Student: The target is a DUF3168 domain-containing protein, with this sequence: MMKSPQQELYDYVFLQSMKKGYDTYDHLPMASENVGYPFVTLENMNLVPITTKTSIGAEINLTVNVWGNQDQRLVIDTMASSLLMIASSGFKTADYRYRGRMTGSDYQIIQDTSVPDTVLNHAVVNLKFNLV

The starting minibinder is: EEITEEEEEELVKKVYEELKKIYERYKNKGNLRLFKRFVKYYAKNSSESIAKIIERIGKILLQ

Structure prediction before any mutation:
């Protein structure tokens, strides 16, 4: 079964995150899963078709989240920066070819204080790719 | 996708070495569920025949 270009990209980025040594999940882990900080989640993607007079392409956006405890701000900044660099290159999956768009990619770090007496660090990494 | 027996043996060796490194990392962290997830995504990024090799090696390491 041939996967969509966004699904193949998702699977590729997931693997790259794990190869970098990051504990990576396709969901926000529940407390019962005994997940320690820091960790990465891949949750959102979308595909925007791009048409020209002679061709059809696509822009694919993928959001990668990095979570850390209060003492790990530098660590998650390093992780987010490393993950951002996935968008600096081109690569192939089984059925598609992609080109990263660094100009359209970014990350920001947000502090989450929703849990009493606890500060969590959360990096949101927005990766942009073109289907080539 | 057809590979020679020699190519398959070399591939199996490469996959084993990579998975063993990842296995030891997650074993030391006490979270072998992450190792299983790595195997899953490694297989998902591979052809069907190579994916079967990856999954077989993953099972061997977990026993």

All structures and binding outcomes here are predicted, and none is measured.

Does arginine in place of the binder's Lys44 strengthen its predicted hold on the target?

Tutor: No, predicted binding gets weaker. Lys44, on helix 2, forms a salt bridge with target Asp11 and a backbone hydrogen bond to target Lys3. The mutant has no reliable pose. Arginine keeps the charge, so its broader tip may be the difficulty.

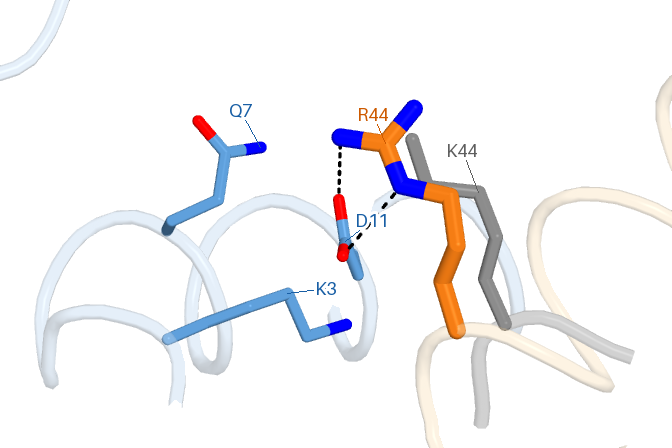
Arginine (orange) in place of Lys44 (gray), with target Lys3, Gln7 and Asp11 in blue. Here and below, any dashes link polar atoms that lie close in one sampled model; a bond that most other predictions lack is treated as absent in the text.

Student: Would tyrosine in place of Phe38 tighten or loosen the modelled grip?

Tutor: Tighten it, by prediction, making this the best design so far. Either ring rests against target Leu15, Met18 and Lys19, so the hydroxyl adds polarity while preserving the packing. Elsewhere, binder Lys40 gains a salt bridge to target Asp26, while binder Glu18 loses its bridge to Lys19.

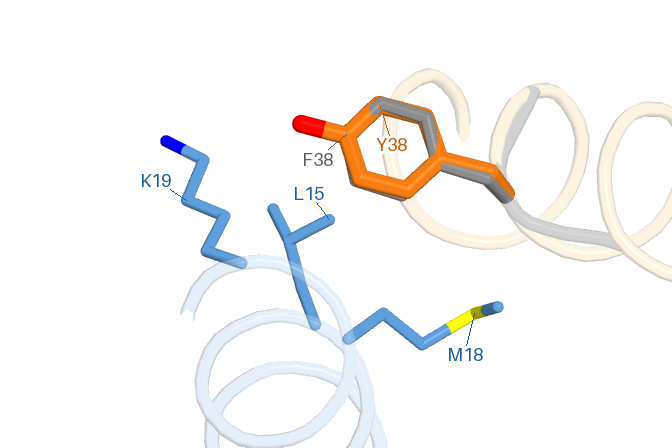
Tyrosine in place of Phe38, with target Leu15, Met18 and Lys19.

Student: Does arginine in place of Tyr41 leave predicted binding intact?

Tutor: No, it is expected to impair binding severely. This helix 2 tyrosine lies against target Tyr10, Asp11 and Phe14 and hydrogen-bonds to target Asp26. No convincing complex emerges with arginine, which probably cannot replace a ring among those aromatic neighbours.

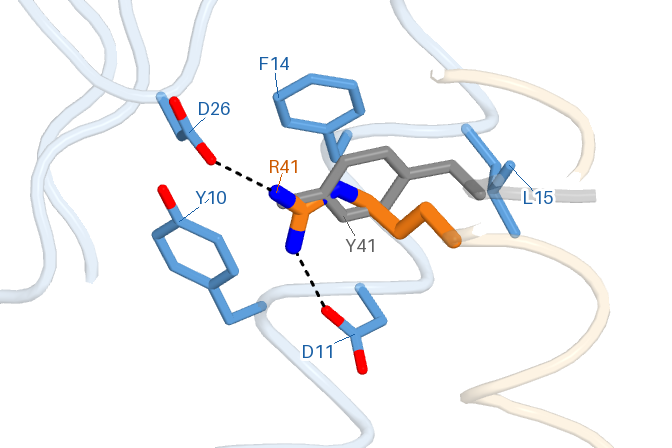
Arginine in place of Tyr41, with target Tyr10, Asp11, Phe14 and Asp26.

Student: Characterise the outcome of glycine in place of Lys29, phenylalanine in place of Leu34 and histidine in place of Asn45.

Tutor: Greatly impaired predicted binding, with no dependable pose. Before mutation, Lys29 pairs with target Asp23, Leu34 touches target Asp23 and Tyr25, and Asn45 hydrogen-bonds to the target's backbone. Any of these could be disrupted, so no single mutation takes the blame.

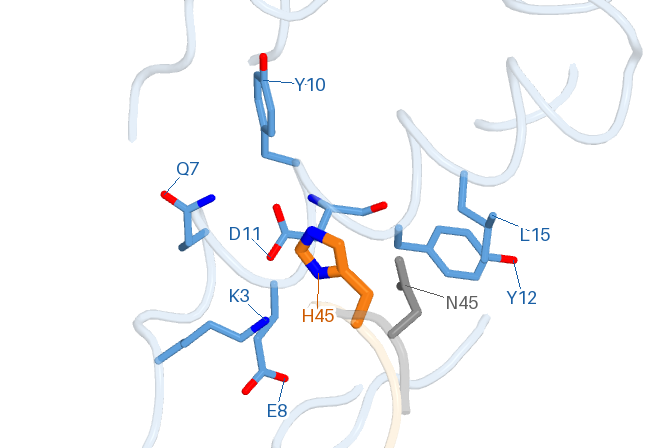
Histidine in place of Asn45, overlaid on the earlier pose, with target Asp11, Tyr12 and Leu15.

Student: Would isoleucine in place of Asn45 give me a better predicted binder than I have now?

Tutor: No, a far worse one is predicted. The asparagine hydrogen-bonds to the backbone of target Asp11 and Tyr12. Isoleucine's side chain cannot do that, which may explain why the mutant's placement becomes uncertain.

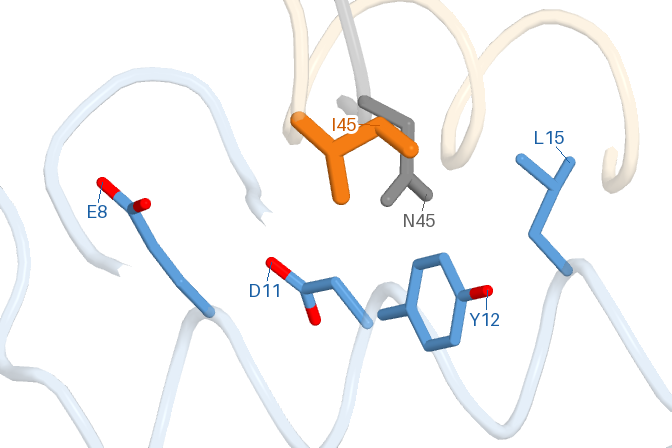
Isoleucine in place of Asn45, with target Asp11, Tyr12 and Leu15.

Student: Does aspartate in place of Ser47 compromise predicted binding relative to the best design so far?

Tutor: Yes, heavily, and the predicted pose is unreliable. This loop serine makes no lasting contact with the target, so contacts don't explain the loss.

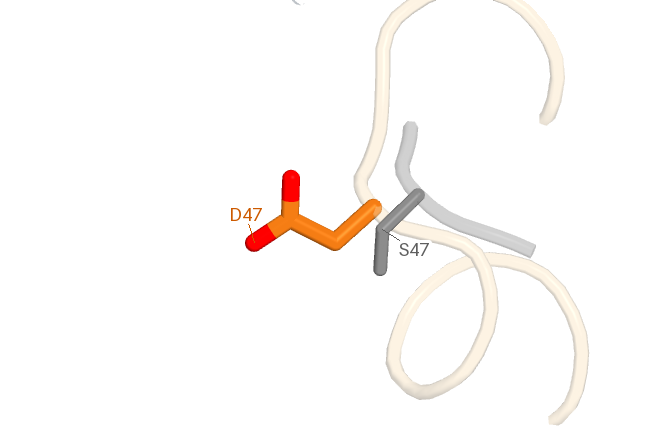
Aspartate in place of Ser47, with no target residue near enough to show.

Student: Do valine in place of Leu11, methionine in place of Tyr42 and proline in place of Ser49 strengthen the computed hold?

Tutor: Yes, computed binding strengthens, and all three carry forward. Binder positions 11, on helix 1, and 49, on helix 3, have no steady target contact before or after. Position 42 only grazes target Leu15 either way, and binder Leu34 loses its contact with target Tyr25. Nothing here accounts for the gain, and the credit belongs to the set.

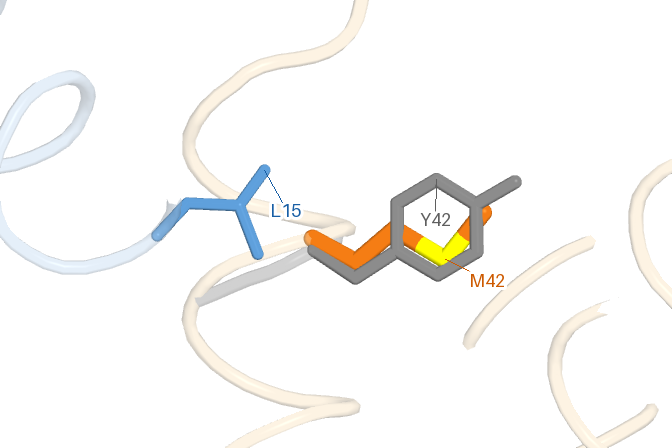
Methionine in place of Tyr42, with target Leu15.

Student: Would glutamine in place of Arg37 tighten or loosen the predicted grip?

Tutor: It is predicted to tighten it, and this becomes the best design so far. On helix 2, arginine lies against target Phe14, Met18 and Tyr25. The shorter, neutral glutamine gives up Tyr25, keeps the others and hydrogen-bonds to target Asp26.

Elsewhere, binder Arg25 gains a hydrogen bond to the backbone of target Gly21, and binder Asn31 bonds to Tyr25, although binder Asn45 loses its bond to target Tyr12. The new polar contacts plausibly outweigh the losses.

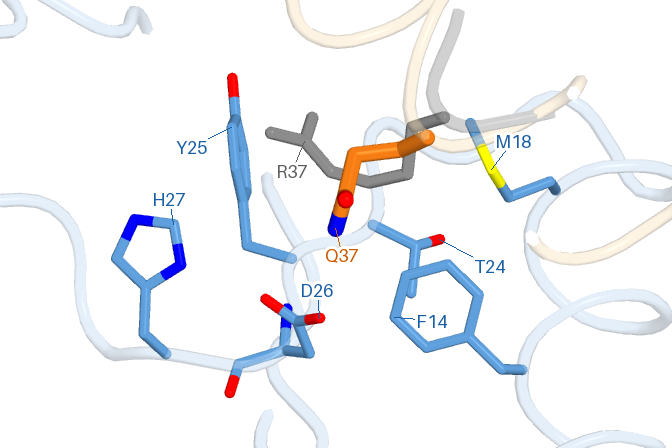
Glutamine in place of Arg37, with target Phe14, Met18, Tyr25 and Asp26.

Student: On this design, does isoleucine in place of Asn45 leave modelled binding intact?

Tutor: No, modelled binding again suffers badly. Isoleucine does settle against target Asp11, Tyr12 and Leu15, and binder Tyr41 and Met42 gain packing against Leu15. But the hydrogen bond to Asp11's backbone is gone, and binder Lys44 sits near the similarly charged target Lys3. Extra nonpolar contact apparently cannot compensate.

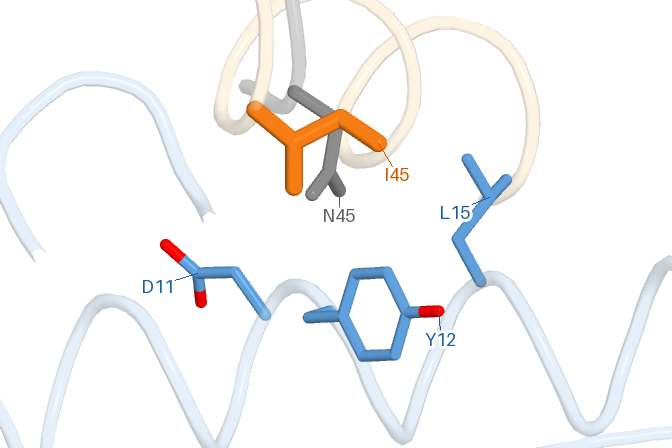
Isoleucine in place of Asn45, with target Asp11, Tyr12 and Leu15.

Student: How would you characterise arginine in place of Tyr41 on this background?

Tutor: Sharply impaired binding is predicted, again without a credible pose. Arginine could in principle pair with target Asp11 or Asp26, but charge seems a poor substitute for the ring's fit against target Tyr10 and Phe14.

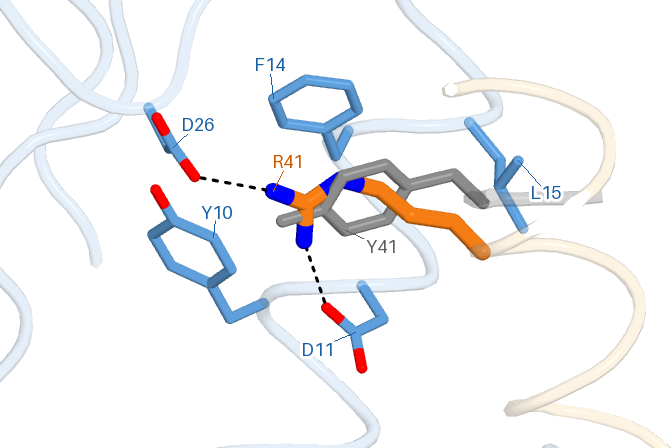
Arginine in place of Tyr41, with target Tyr10, Asp11, Phe14 and Asp26.

Student: Would ordering the mutant with glutamate in place of Ser46 be expected to give me a better binder?

Tutor: No, a roughly equivalent one is expected, so serine stays. Neither residue at this loop position steadily touches the target. Binder Asn31 loses its bond to target Tyr25, and binder Gln37 its contact with target Phe14, suggesting that those interactions are dispensable.

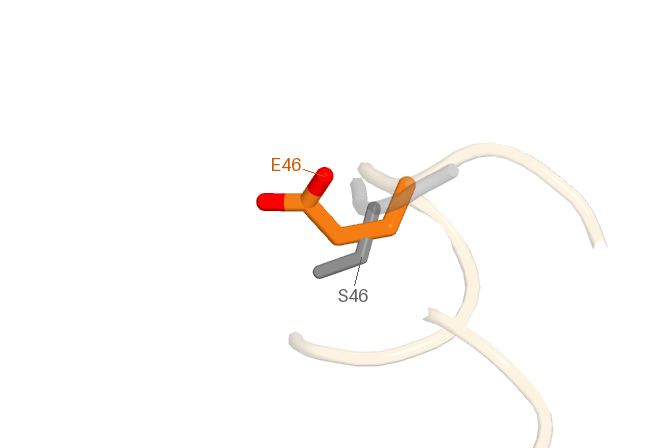
Glutamate in place of Ser46, with no target residue near enough to show.

Student: Does aspartate in place of Ser47 compromise predicted binding in the current design?

Tutor: Yes, predicted binding falls steeply again. Serine has no stable target contact, and aspartate merely brushes target Ala94. The binder's loop may need serine to keep its shape, but the contacts can't establish that.

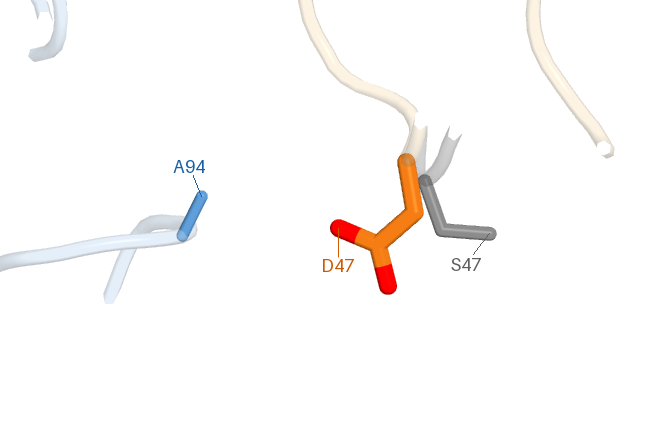
Aspartate in place of Ser47, with target Ala94.

Student: Does methionine in place of Tyr26 strengthen the modelled hold?

Tutor: No, modelled binding gets much weaker, and the pose is uncertain. From helix 1, Tyr26 leans on target Met18 and hydrogen-bonds to target Asp23. Methionine is hydrophobic but lacks the rigid ring and the hydroxyl, either of which may matter.

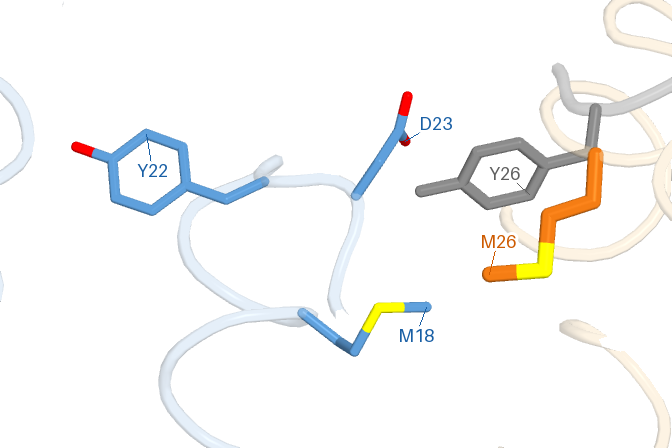
Methionine in place of Tyr26, with target Met18, Tyr22 and Asp23.

Student: Would valine in place of Tyr41 tighten or loosen the computed grip?

Tutor: Loosen it greatly, with no trustworthy complex predicted. Valine is probably too short to cover target Tyr10 and Phe14, and its side chain offers target Asp26 no hydrogen bond.

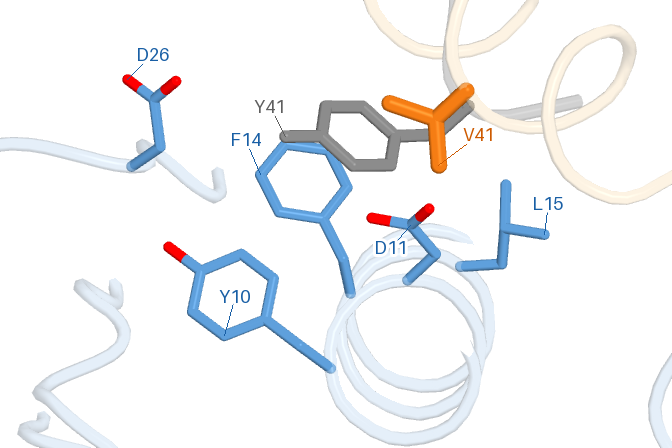
Valine in place of Tyr41, with target Tyr10, Phe14 and Asp26.

Student: Do histidine in place of Lys29, lysine in place of Leu34 and tryptophan in place of Tyr41 leave predicted binding intact?

Tutor: No, they badly impair it, leaving the predicted arrangement in doubt. Mostly neutral histidine is a poorer salt-bridge partner for target Asp23. Lysine brings charge to where leucine meets target Met18 and Tyr25, and tryptophan is bulkier than tyrosine and lacks its hydroxyl. Each could contribute, and their effects can't be separated.

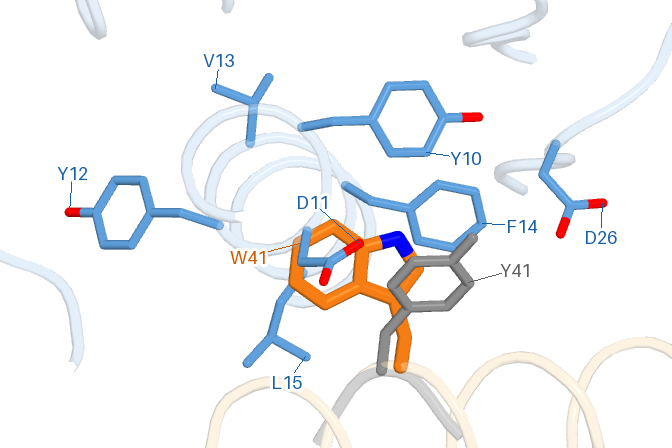
Tryptophan in place of Tyr41, overlaid on the earlier pose, with target Tyr10, Phe14 and Asp26.

Student: Characterise the outcome of valine in place of Leu34, glutamine in place of Tyr38 and threonine in place of Lys44.

Tutor: Much weaker predicted binding, with no settled pose. Valine shortens the reach toward target Met18 and Tyr25, glutamine removes the ring against target Leu15, Met18 and Lys19, and threonine removes the long chain beside target Asp11. Together they probably thin the packing along helix 2.

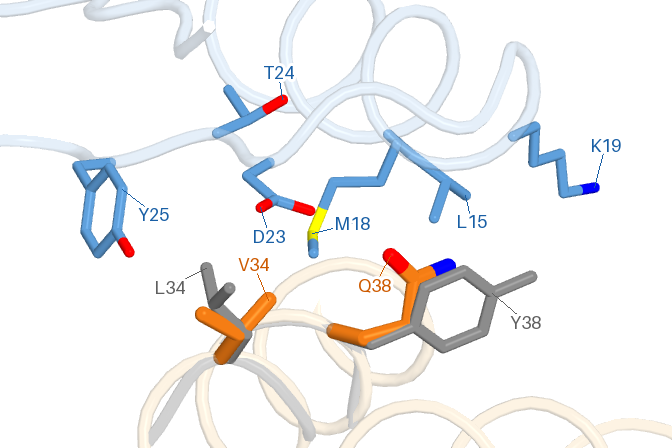
Valine in place of Leu34 and glutamine in place of Tyr38, overlaid on the earlier pose, with target Leu15, Met18, Lys19 and Tyr25.

Student: Would isoleucine in place of Asn31, tyrosine in place of Lys44 and lysine in place of Asn45 give me a better predicted binder?

Tutor: No, a far worse one by prediction, which cannot be placed reliably. It loses the amides that bond to target Tyr25 and the backbone of target Asp11, along with the original lysine beside Asp11. The earlier mutants make losing Asn45 a suspect, though this one doesn't isolate it.

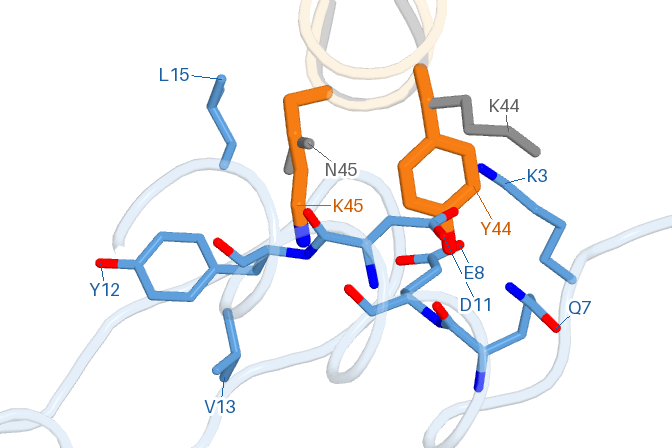
Lysine in place of Asn45 and tyrosine in place of Lys44, overlaid on the earlier pose, with target Lys3, Asp11, Tyr12 and Leu15.

Student: Which design is best overall?

Tutor: The one with tyrosine in place of Phe38, valine in place of Leu11, methionine in place of Tyr42, proline in place of Ser49 and glutamine in place of Arg37. It is predicted to bind far better than the starting design, with a confidently modelled interface.

Its sequence is: EEITEEEEEEVVKKVYEELKKIYERYKNKGNLRLFKQYVKYMAKNSSEPIAKIIERIGKILLQ

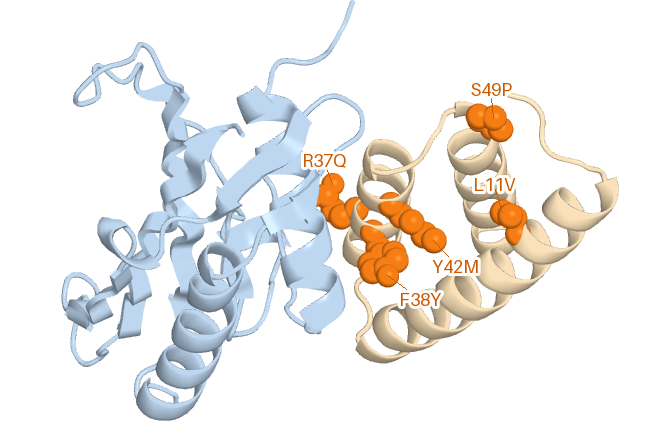
The whole final complex, with the target pale blue, the binder pale orange and side chains that differ from the start as orange spheres.

Student: What does this target want from a binder?

Tutor: The predictions favor a helix 2 that covers target Tyr10, Phe14, Leu15 and Met18, with tyrosines at binder positions 38 and 41. Leucine at 34 also packs there, though it is never changed alone. Tyr26 adds another ring and hydroxyl from the binder's helix 1.

Around that patch, they favor glutamine at 37 bonding to target Asp26, lysine at 44 beside target Asp11, and asparagine at 45 reaching the target's backbone. The best design also meets the target's acidic residues with positive charge: binder Arg25 and Lys29 pair with target Asp23, binder Lys40 with Asp26, and binder Arg33 with target Glu33.

On the binder, the predictions argue against arginine or valine at 41, methionine at 26, arginine at 44 and isoleucine at 45. They also disfavor aspartate at 47, even though that loop position hardly meets the target.